Side-chain changes in an antibody Fv designed against a DUF1828 protein

The starting design is an antibody Fv: VH: QVQLVQSGAEVKKPGASVKVSCKGSGYPFELYGHHWVRQAPGQRLEWIGEIVHWFNNTKYNQKFKGRVTLTVDISASTAYMELSSLRSEDTAVYYCARYAGMDYNGSVKQIWGQGTLVTVSS VL: DVVMTQSPLSLPVTPGEPASISCRSSQSLLRSNGLNRLNWYLQKPGQSPQLLIYGASNRASGVPDRFSGSGSGTDFTLKISRVEAEDVGVYYCMQRGFTSNTFGQGTKVEIK

It sits across helices, strands and loops of its target, a DUF1828 domain-containing protein from Pseudomonadota: MLELTFFDTTSTPKIISVSEHCYERLAEIGFSKKVDYKNNDLTIEGESYSINSVELTEENRKTLLALIEGERQEELEKIFRQIDENPTIKEIRENLFYVKELTEIYKALKAEGNIYFSYE

The two are predicted to dock like this:
């Protein structure tokens, strides 16, 4: 499953399943290239795992939040323009689905308890 | 349309190596992860490992420790599974599968290759 | 290592009758977001596996409504409300871990 996983130091990771479109767009806007991935040793429910992930430093969190904010703003502007063009129900649903995905990711990035992130 | 096409059947002797290919089409191949799974005659499915080339993320079933290597050739849109030091127990059908994807309706599907029979006989 | 145990291992059925397959995990598969990291697969005779159920209870694309998954934590069930001839094959549960995945032994469903 295409997923973003957010890790804190103490609890079960938060997992966000994403559509193929969201996954590909996140790669295109820089989720894969504007932050550095490395193998980090993470403790999950008392067990240690080596996980390819990004540490959510203040700088990395700010970078990723800016990418999501920009993408969400662009998508909302697209929806606004579509309202004037008699969009189908399917078109509206698809655009709102993606905005919801971006919003869920935004909330996870804002949560200061999340200190590592993986994207695959 | 998303497709995975695997290389043909192979017959090997114990101690040799085999490299099975899995060519993907219809998606940005370099971004998606691929699983490898095998099934010996009459046995359960067995996960071998997975590779996400774009994130340099490769995982292996510890059972195959040191004998399996997963690689990707982006220019050929092809994933490879190489298994070395073959034994008769490695006789199986080897499958590749792309990570399951979700559409805008939240509908999820997963595409599998057709399987590759590898026979190891003394 | 996570151990996945299915029962029964063989399930002869009469078309039109219900079928139920159990899967048990040696460790909880429940994540903090309320999702269970458990999938069900069907391998029909001579075919590659196909995804039926993901997240313990969600049907994959094209899977008929007669298939349903339930359970949480360590105990999971796949149900077929009315078995059809096309449903024969081997059913597998699989746990998806952070670094490894594990299949159950499989349950062979066949017409009696």

Every structure and outcome here is computed, and none is measured. Binder residues are marked HC (heavy chain) or LC (light chain), and unmarked residues are the target's. Numbering runs sequentially along each chain, not by an antibody scheme.

CDR-H1 lies against the helix bearing E20 and E24, while CDR-H2 reaches S32 and E120. CDR-H3 spans M1, L2 and V18 to H21, and the light chain covers E3, P13, I15 and Y49. Each trial changes the best design so far, called the parent.

Problem 1. HC Y99 touches L2 and E120, HC Y104 hydrogen-bonds to H21 and rests against E94 and F97, and LC T99 meets Y49. What comes of HC Y99→W + HC Y104→V + LC T99→L?

Solution. Predicted affinity is far lower, and the parent stays. The complex cannot be modelled reliably. Valine lacks tyrosine's reach and hydroxyl, a plausible cost at HC 104, but any of the changes could be responsible.

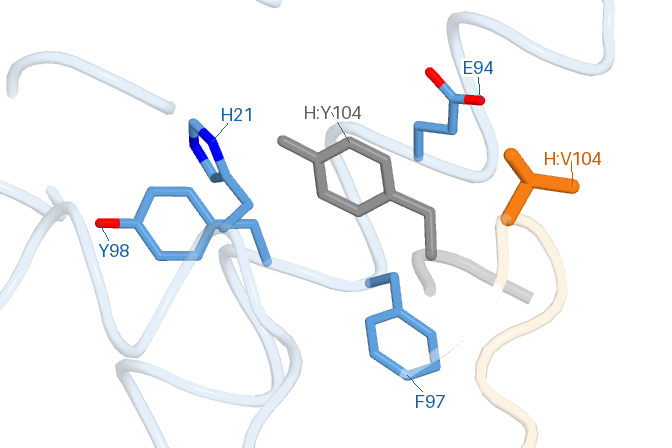
HC Y104→V laid onto the parent's pose near H21, E94 and F97, with the old side chain gray, the new orange and target residues blue. Throughout, dashed lines are the polar contacts of just the one model drawn; the discussion ignores those that don't recur across predictions.

Problem 2. HC P28 touches E24, and HC Y32 hydrogen-bonds to it while nestling against L2, E20 and Y23. With HC Y99 also beside L2, how does HC P28→L + HC Y32→R + HC Y99→F fare?

Solution. The variant is dropped, with much lower predicted affinity and no dependable placement. Arginine complements the nearby glutamates in charge but may replace a fitted ring poorly, though that change is not tested alone.

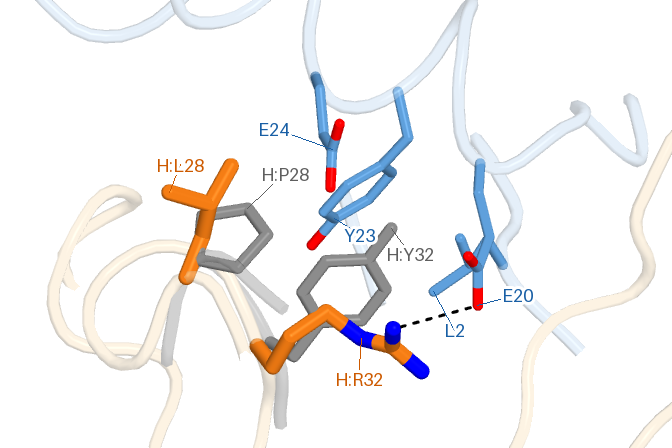
HC Y32→R + HC P28→L beside L2, E20, Y23 and E24.

Problem 3. LC R31 only grazes I15. What does LC R31→L do?

Solution. Predicted affinity is higher, and this becomes the parent. Leucine settles against T12 and I15, although LC F98 loses touch with I51. A compact nonpolar group probably suits the hydrocarbon surface of I15 better than a long, charged one.

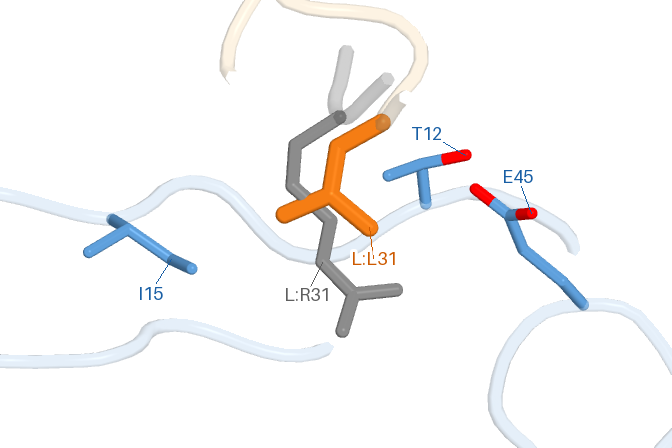
LC R31→L with T12, I15 and E45.

Problem 4. HC W54 lies against S32 and K33, hydrogen-bonding to the serine. LC L35 brushes I15, and LC R96 forms a salt bridge with E3. What follows from HC W54→E + LC L35→I + LC R96→K?

Solution. All three carry forward, with higher predicted affinity. Glutamate keeps a hydrogen bond to S32, isoleucine still only brushes I15, and lysine gives up the salt bridge. These contacts do not explain the gain, though a negative charge near K33 may help.

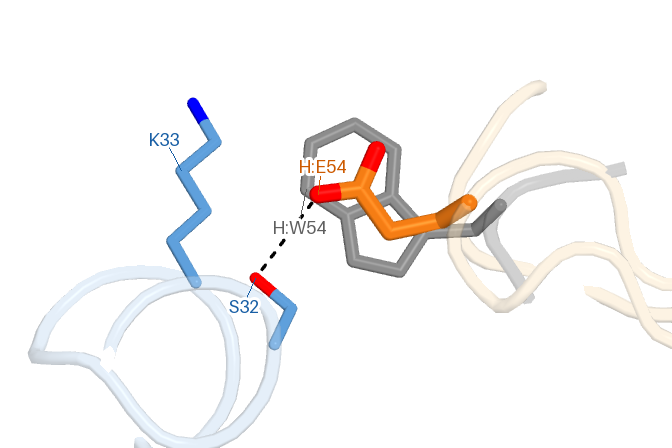
HC W54→E beside target S32 and K33.

Problem 5. HC P28 meets E24, HC M102 lies along V18, S19 and F97, and HC D103 skims the last two. Where does HC P28→K + HC M102→H + HC D103→S lead?

Solution. Predicted affinity is about the same, so the parent stands. Lysine pairs with E24 and E28, histidine adds hydrogen bonds to the backbone of V18 and S19, and serine makes no lasting contact. The new bonds may merely repay the cost of stripping water from polar groups.

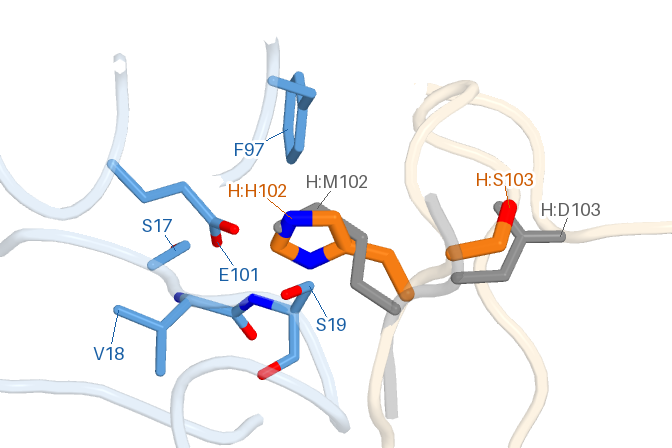
HC M102→H + HC D103→S near S17, V18, S19 and F97.

Problem 6. HC Y32 hydrogen-bonds to E24, HC R98 forms a salt bridge with E20, and HC Y104 hydrogen-bonds to H21. What about HC Y32→W + HC R98→N + HC Y104→L?

Solution. Far lower predicted affinity leaves the parent in place. No trustworthy complex emerges. Removing both hydroxyls and the positive charge probably loosens the hold on this helix, but the individual costs are unknown.

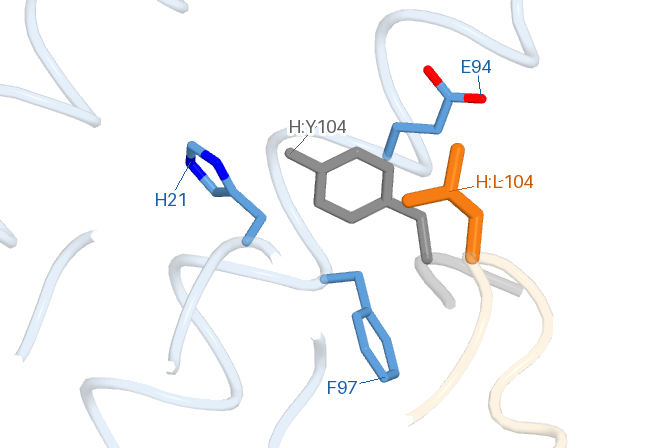
HC Y104→L with H21, E94 and F97.

Problem 7. HC P28 touches E24, HC K59 forms a salt bridge with E120, and HC G101 scarcely reaches L2 and E20. How does HC P28→Y + HC K59→N + HC G101→R compare?

Solution. Predicted affinity is much lower, and the changes are discarded. Tyrosine still meets E24 and arginine pairs with E20, but asparagine lets go of E120. Losing the lysine may leave the repulsion between HC E50 and E120 uncompensated, or arginine may strain a loop that held glycine.

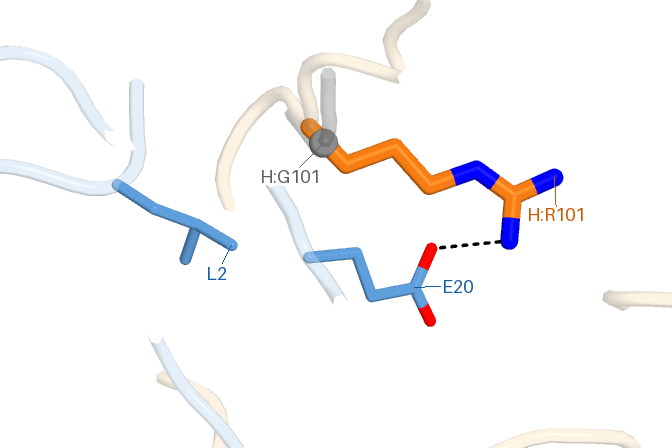
HC G101→R beside L2 and E20.

Problem 8. The ring of HC Y99 rests against L2 and E120. What happens with HC Y99→N?

Solution. It gives higher predicted affinity and a new parent. Asparagine only grazes M1, L2 and E120, while LC F98 gains contact with Y49. Perhaps a ring crowds this spot and a smaller residue lets the Fv seat better. The earlier tryptophan and phenylalanine variants fit that reading but cannot prove it.

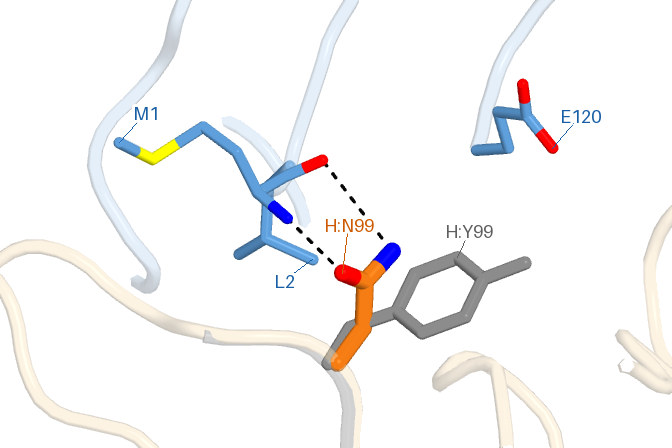
HC Y99→N with M1, L2 and E120.

Problem 9. HC G101 makes only glancing contact with L2 and E20. What is the effect of HC G101→S?

Solution. Predicted affinity hardly moves, and glycine stays. Serine touches both residues and hydrogen-bonds to E20, while LC F98 loses Y49. There seems to be room for a small side chain, but no net reward.

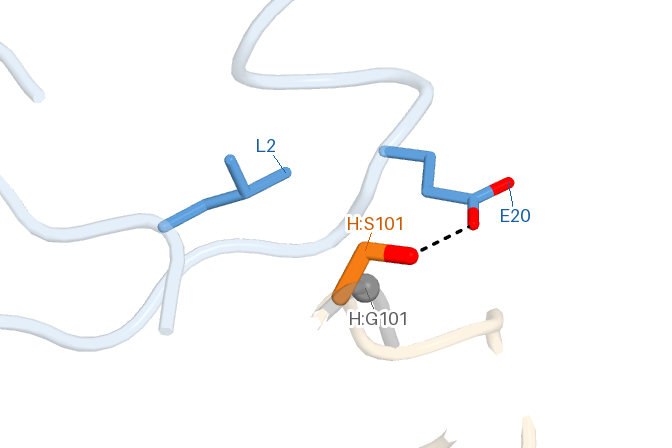
HC G101→S next to L2 and E20.

Problem 10. HC V108 leans on M1. What does HC V108→W bring?

Solution. With predicted affinity essentially level, the parent is kept. Tryptophan reaches M1, L2 and S17, but HC Y104 loses its hydrogen bond to H21, which may cancel the wider contact.

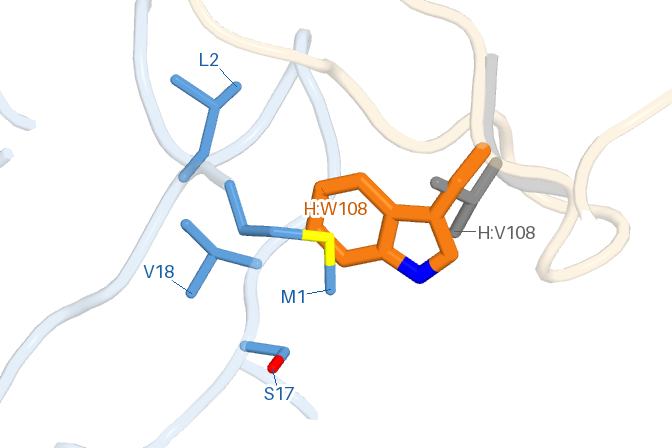
HC V108→W among M1, L2, S17 and V18.

Problem 11. HC L31 lies against E24 and A27, HC F55 against S32, Y37 and Y119, and the framework residue LC Y54 against M1. How does HC L31→D + HC F55→N + LC Y54→F turn out?

Solution. The parent remains, as predicted affinity is far lower and the variant's placement is uncertain. Aspartate is a reasonable suspect, since it trades a nonpolar contact for negative charge beside E24, but the trial does not isolate it.

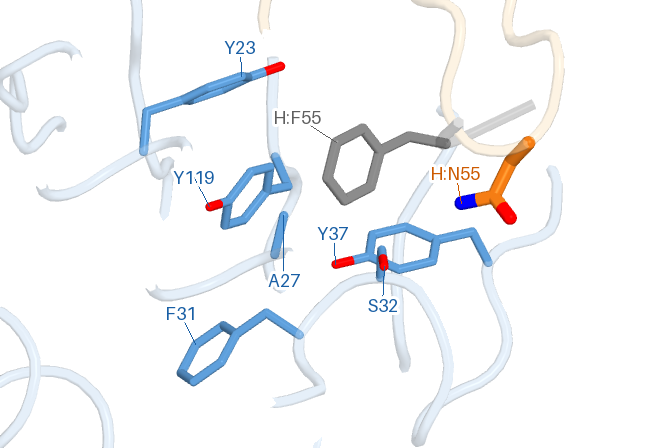
HC F55→N laid onto the parent's pose near target S32, Y37 and Y119.

Problem 12. HC F55 meets S32, Y37 and Y119, LC L31 touches I15, and LC F98 contacts P13, I44 and Y49. What results from HC F55→N + LC L31→Y + LC F98→L?

Solution. Predicted affinity is roughly unchanged, and nothing carries forward. Asparagine keeps Y37 and hydrogen-bonds to the Y119 backbone, tyrosine spreads over T12, P13 and I15, and leucine loses I44. Gains and losses may balance. HC F55→N is tolerated here, which suggests it does not explain trial 11 alone.

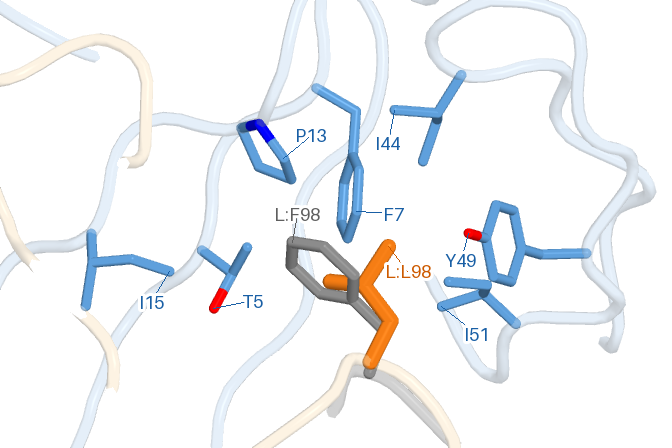
LC F98→L near F7, P13, I44, Y49 and I51.

Problem 13. In the current parent, HC E54 hydrogen-bonds to S32 and forms a salt bridge with K33. What does HC E54→L do?

Solution. Predicted affinity is lower, so glutamate is retained. Leucine still touches S32 but makes neither polar bond, and the light chain loses a hydrogen bond to T12 and contact with Y49. The site probably rewards polar pairing over nonpolar contact alone.

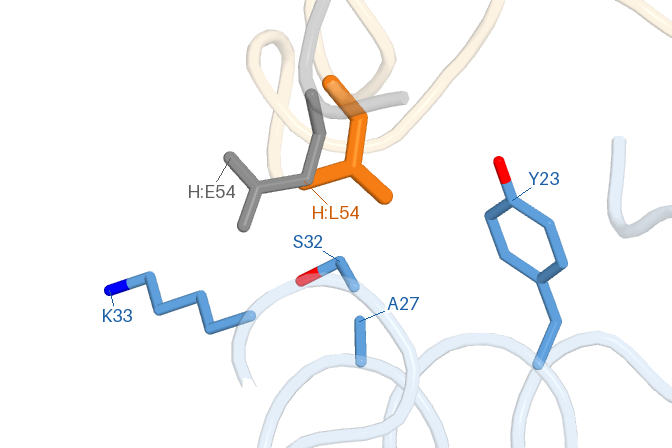
HC E54→L with target Y23, A27, S32 and K33.

Problem 14. HC D103 skims S19 and F97, LC S32 hydrogen-bonds to T12, and LC N33 to the P13 backbone. What comes of HC D103→Y + LC S32→G + LC N33→G?

Solution. The variant has lower predicted affinity and is set aside. LC G32 bonds to T12 and P13 through its backbone, but LC G33 and HC Y103 find no stable partner. LC K96 gains a salt bridge with E3, while HC Y104 loses its bond to H21. Lost side-chain hydrogen bonds and a floppier CDR-L1 may both contribute.

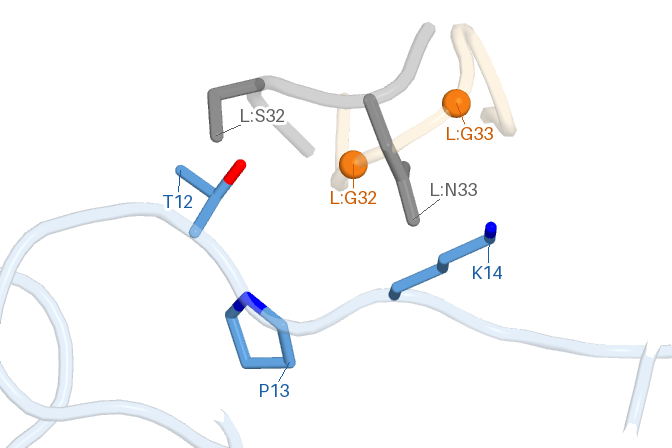
LC S32→G + LC N33→G near T12, P13 and K14, with the parent laid onto the variant's pose.

The best design is that of trial 8, carrying HC W54→E + HC Y99→N + LC R31→L + LC L35→I + LC R96→K. Its modelled interface is confident, and its predicted affinity is far higher than the starting design's.

Its sequence is: VH: QVQLVQSGAEVKKPGASVKVSCKGSGYPFELYGHHWVRQAPGQRLEWIGEIVHEFNNTKYNQKFKGRVTLTVDISASTAYMELSSLRSEDTAVYYCARNAGMDYNGSVKQIWGQGTLVTVSS VL: DVVMTQSPLSLPVTPGEPASISCRSSQSLLLSNGINRLNWYLQKPGQSPQLLIYGASNRASGVPDRFSGSGSGTDFTLKISRVEAEDVGVYYCMQKGFTSNTFGQGTKVEIK

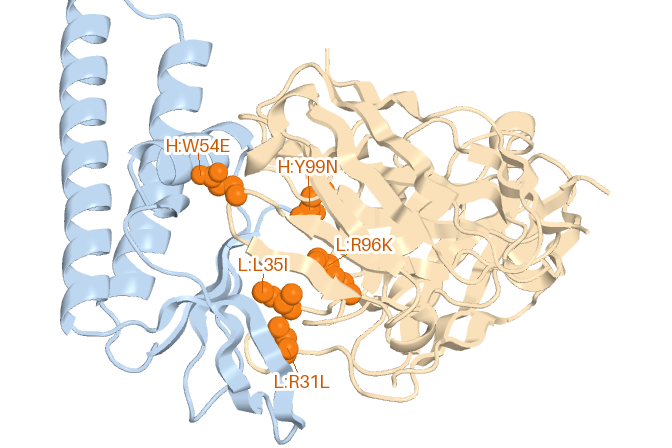
The final complex, with the target pale blue, the binder pale orange and side chains that differ from the start as orange spheres.

What does this target want? From single changes, the predictions favor a nonpolar residue at LC 31 against I15, asparagine over tyrosine at HC 99, and glutamate over leucine at HC 54, facing S32 and K33. On the weaker evidence of combined changes, they favor keeping HC L31, HC Y32, HC R98 and HC Y104 along the E20 helix, a positive HC K59 beside E120, and the hydrogen-bonding LC S32 and LC N33 at T12 and P13.

The predictions caution against negative charge beside E24, replacing the tyrosines on the helix, and paired glycines in CDR-L1. Extra contacts at HC 28, 101, 102 and 108 bring no computed gain in the variants tried, so matching each patch in size and chemistry appears to matter more than touching more of the target.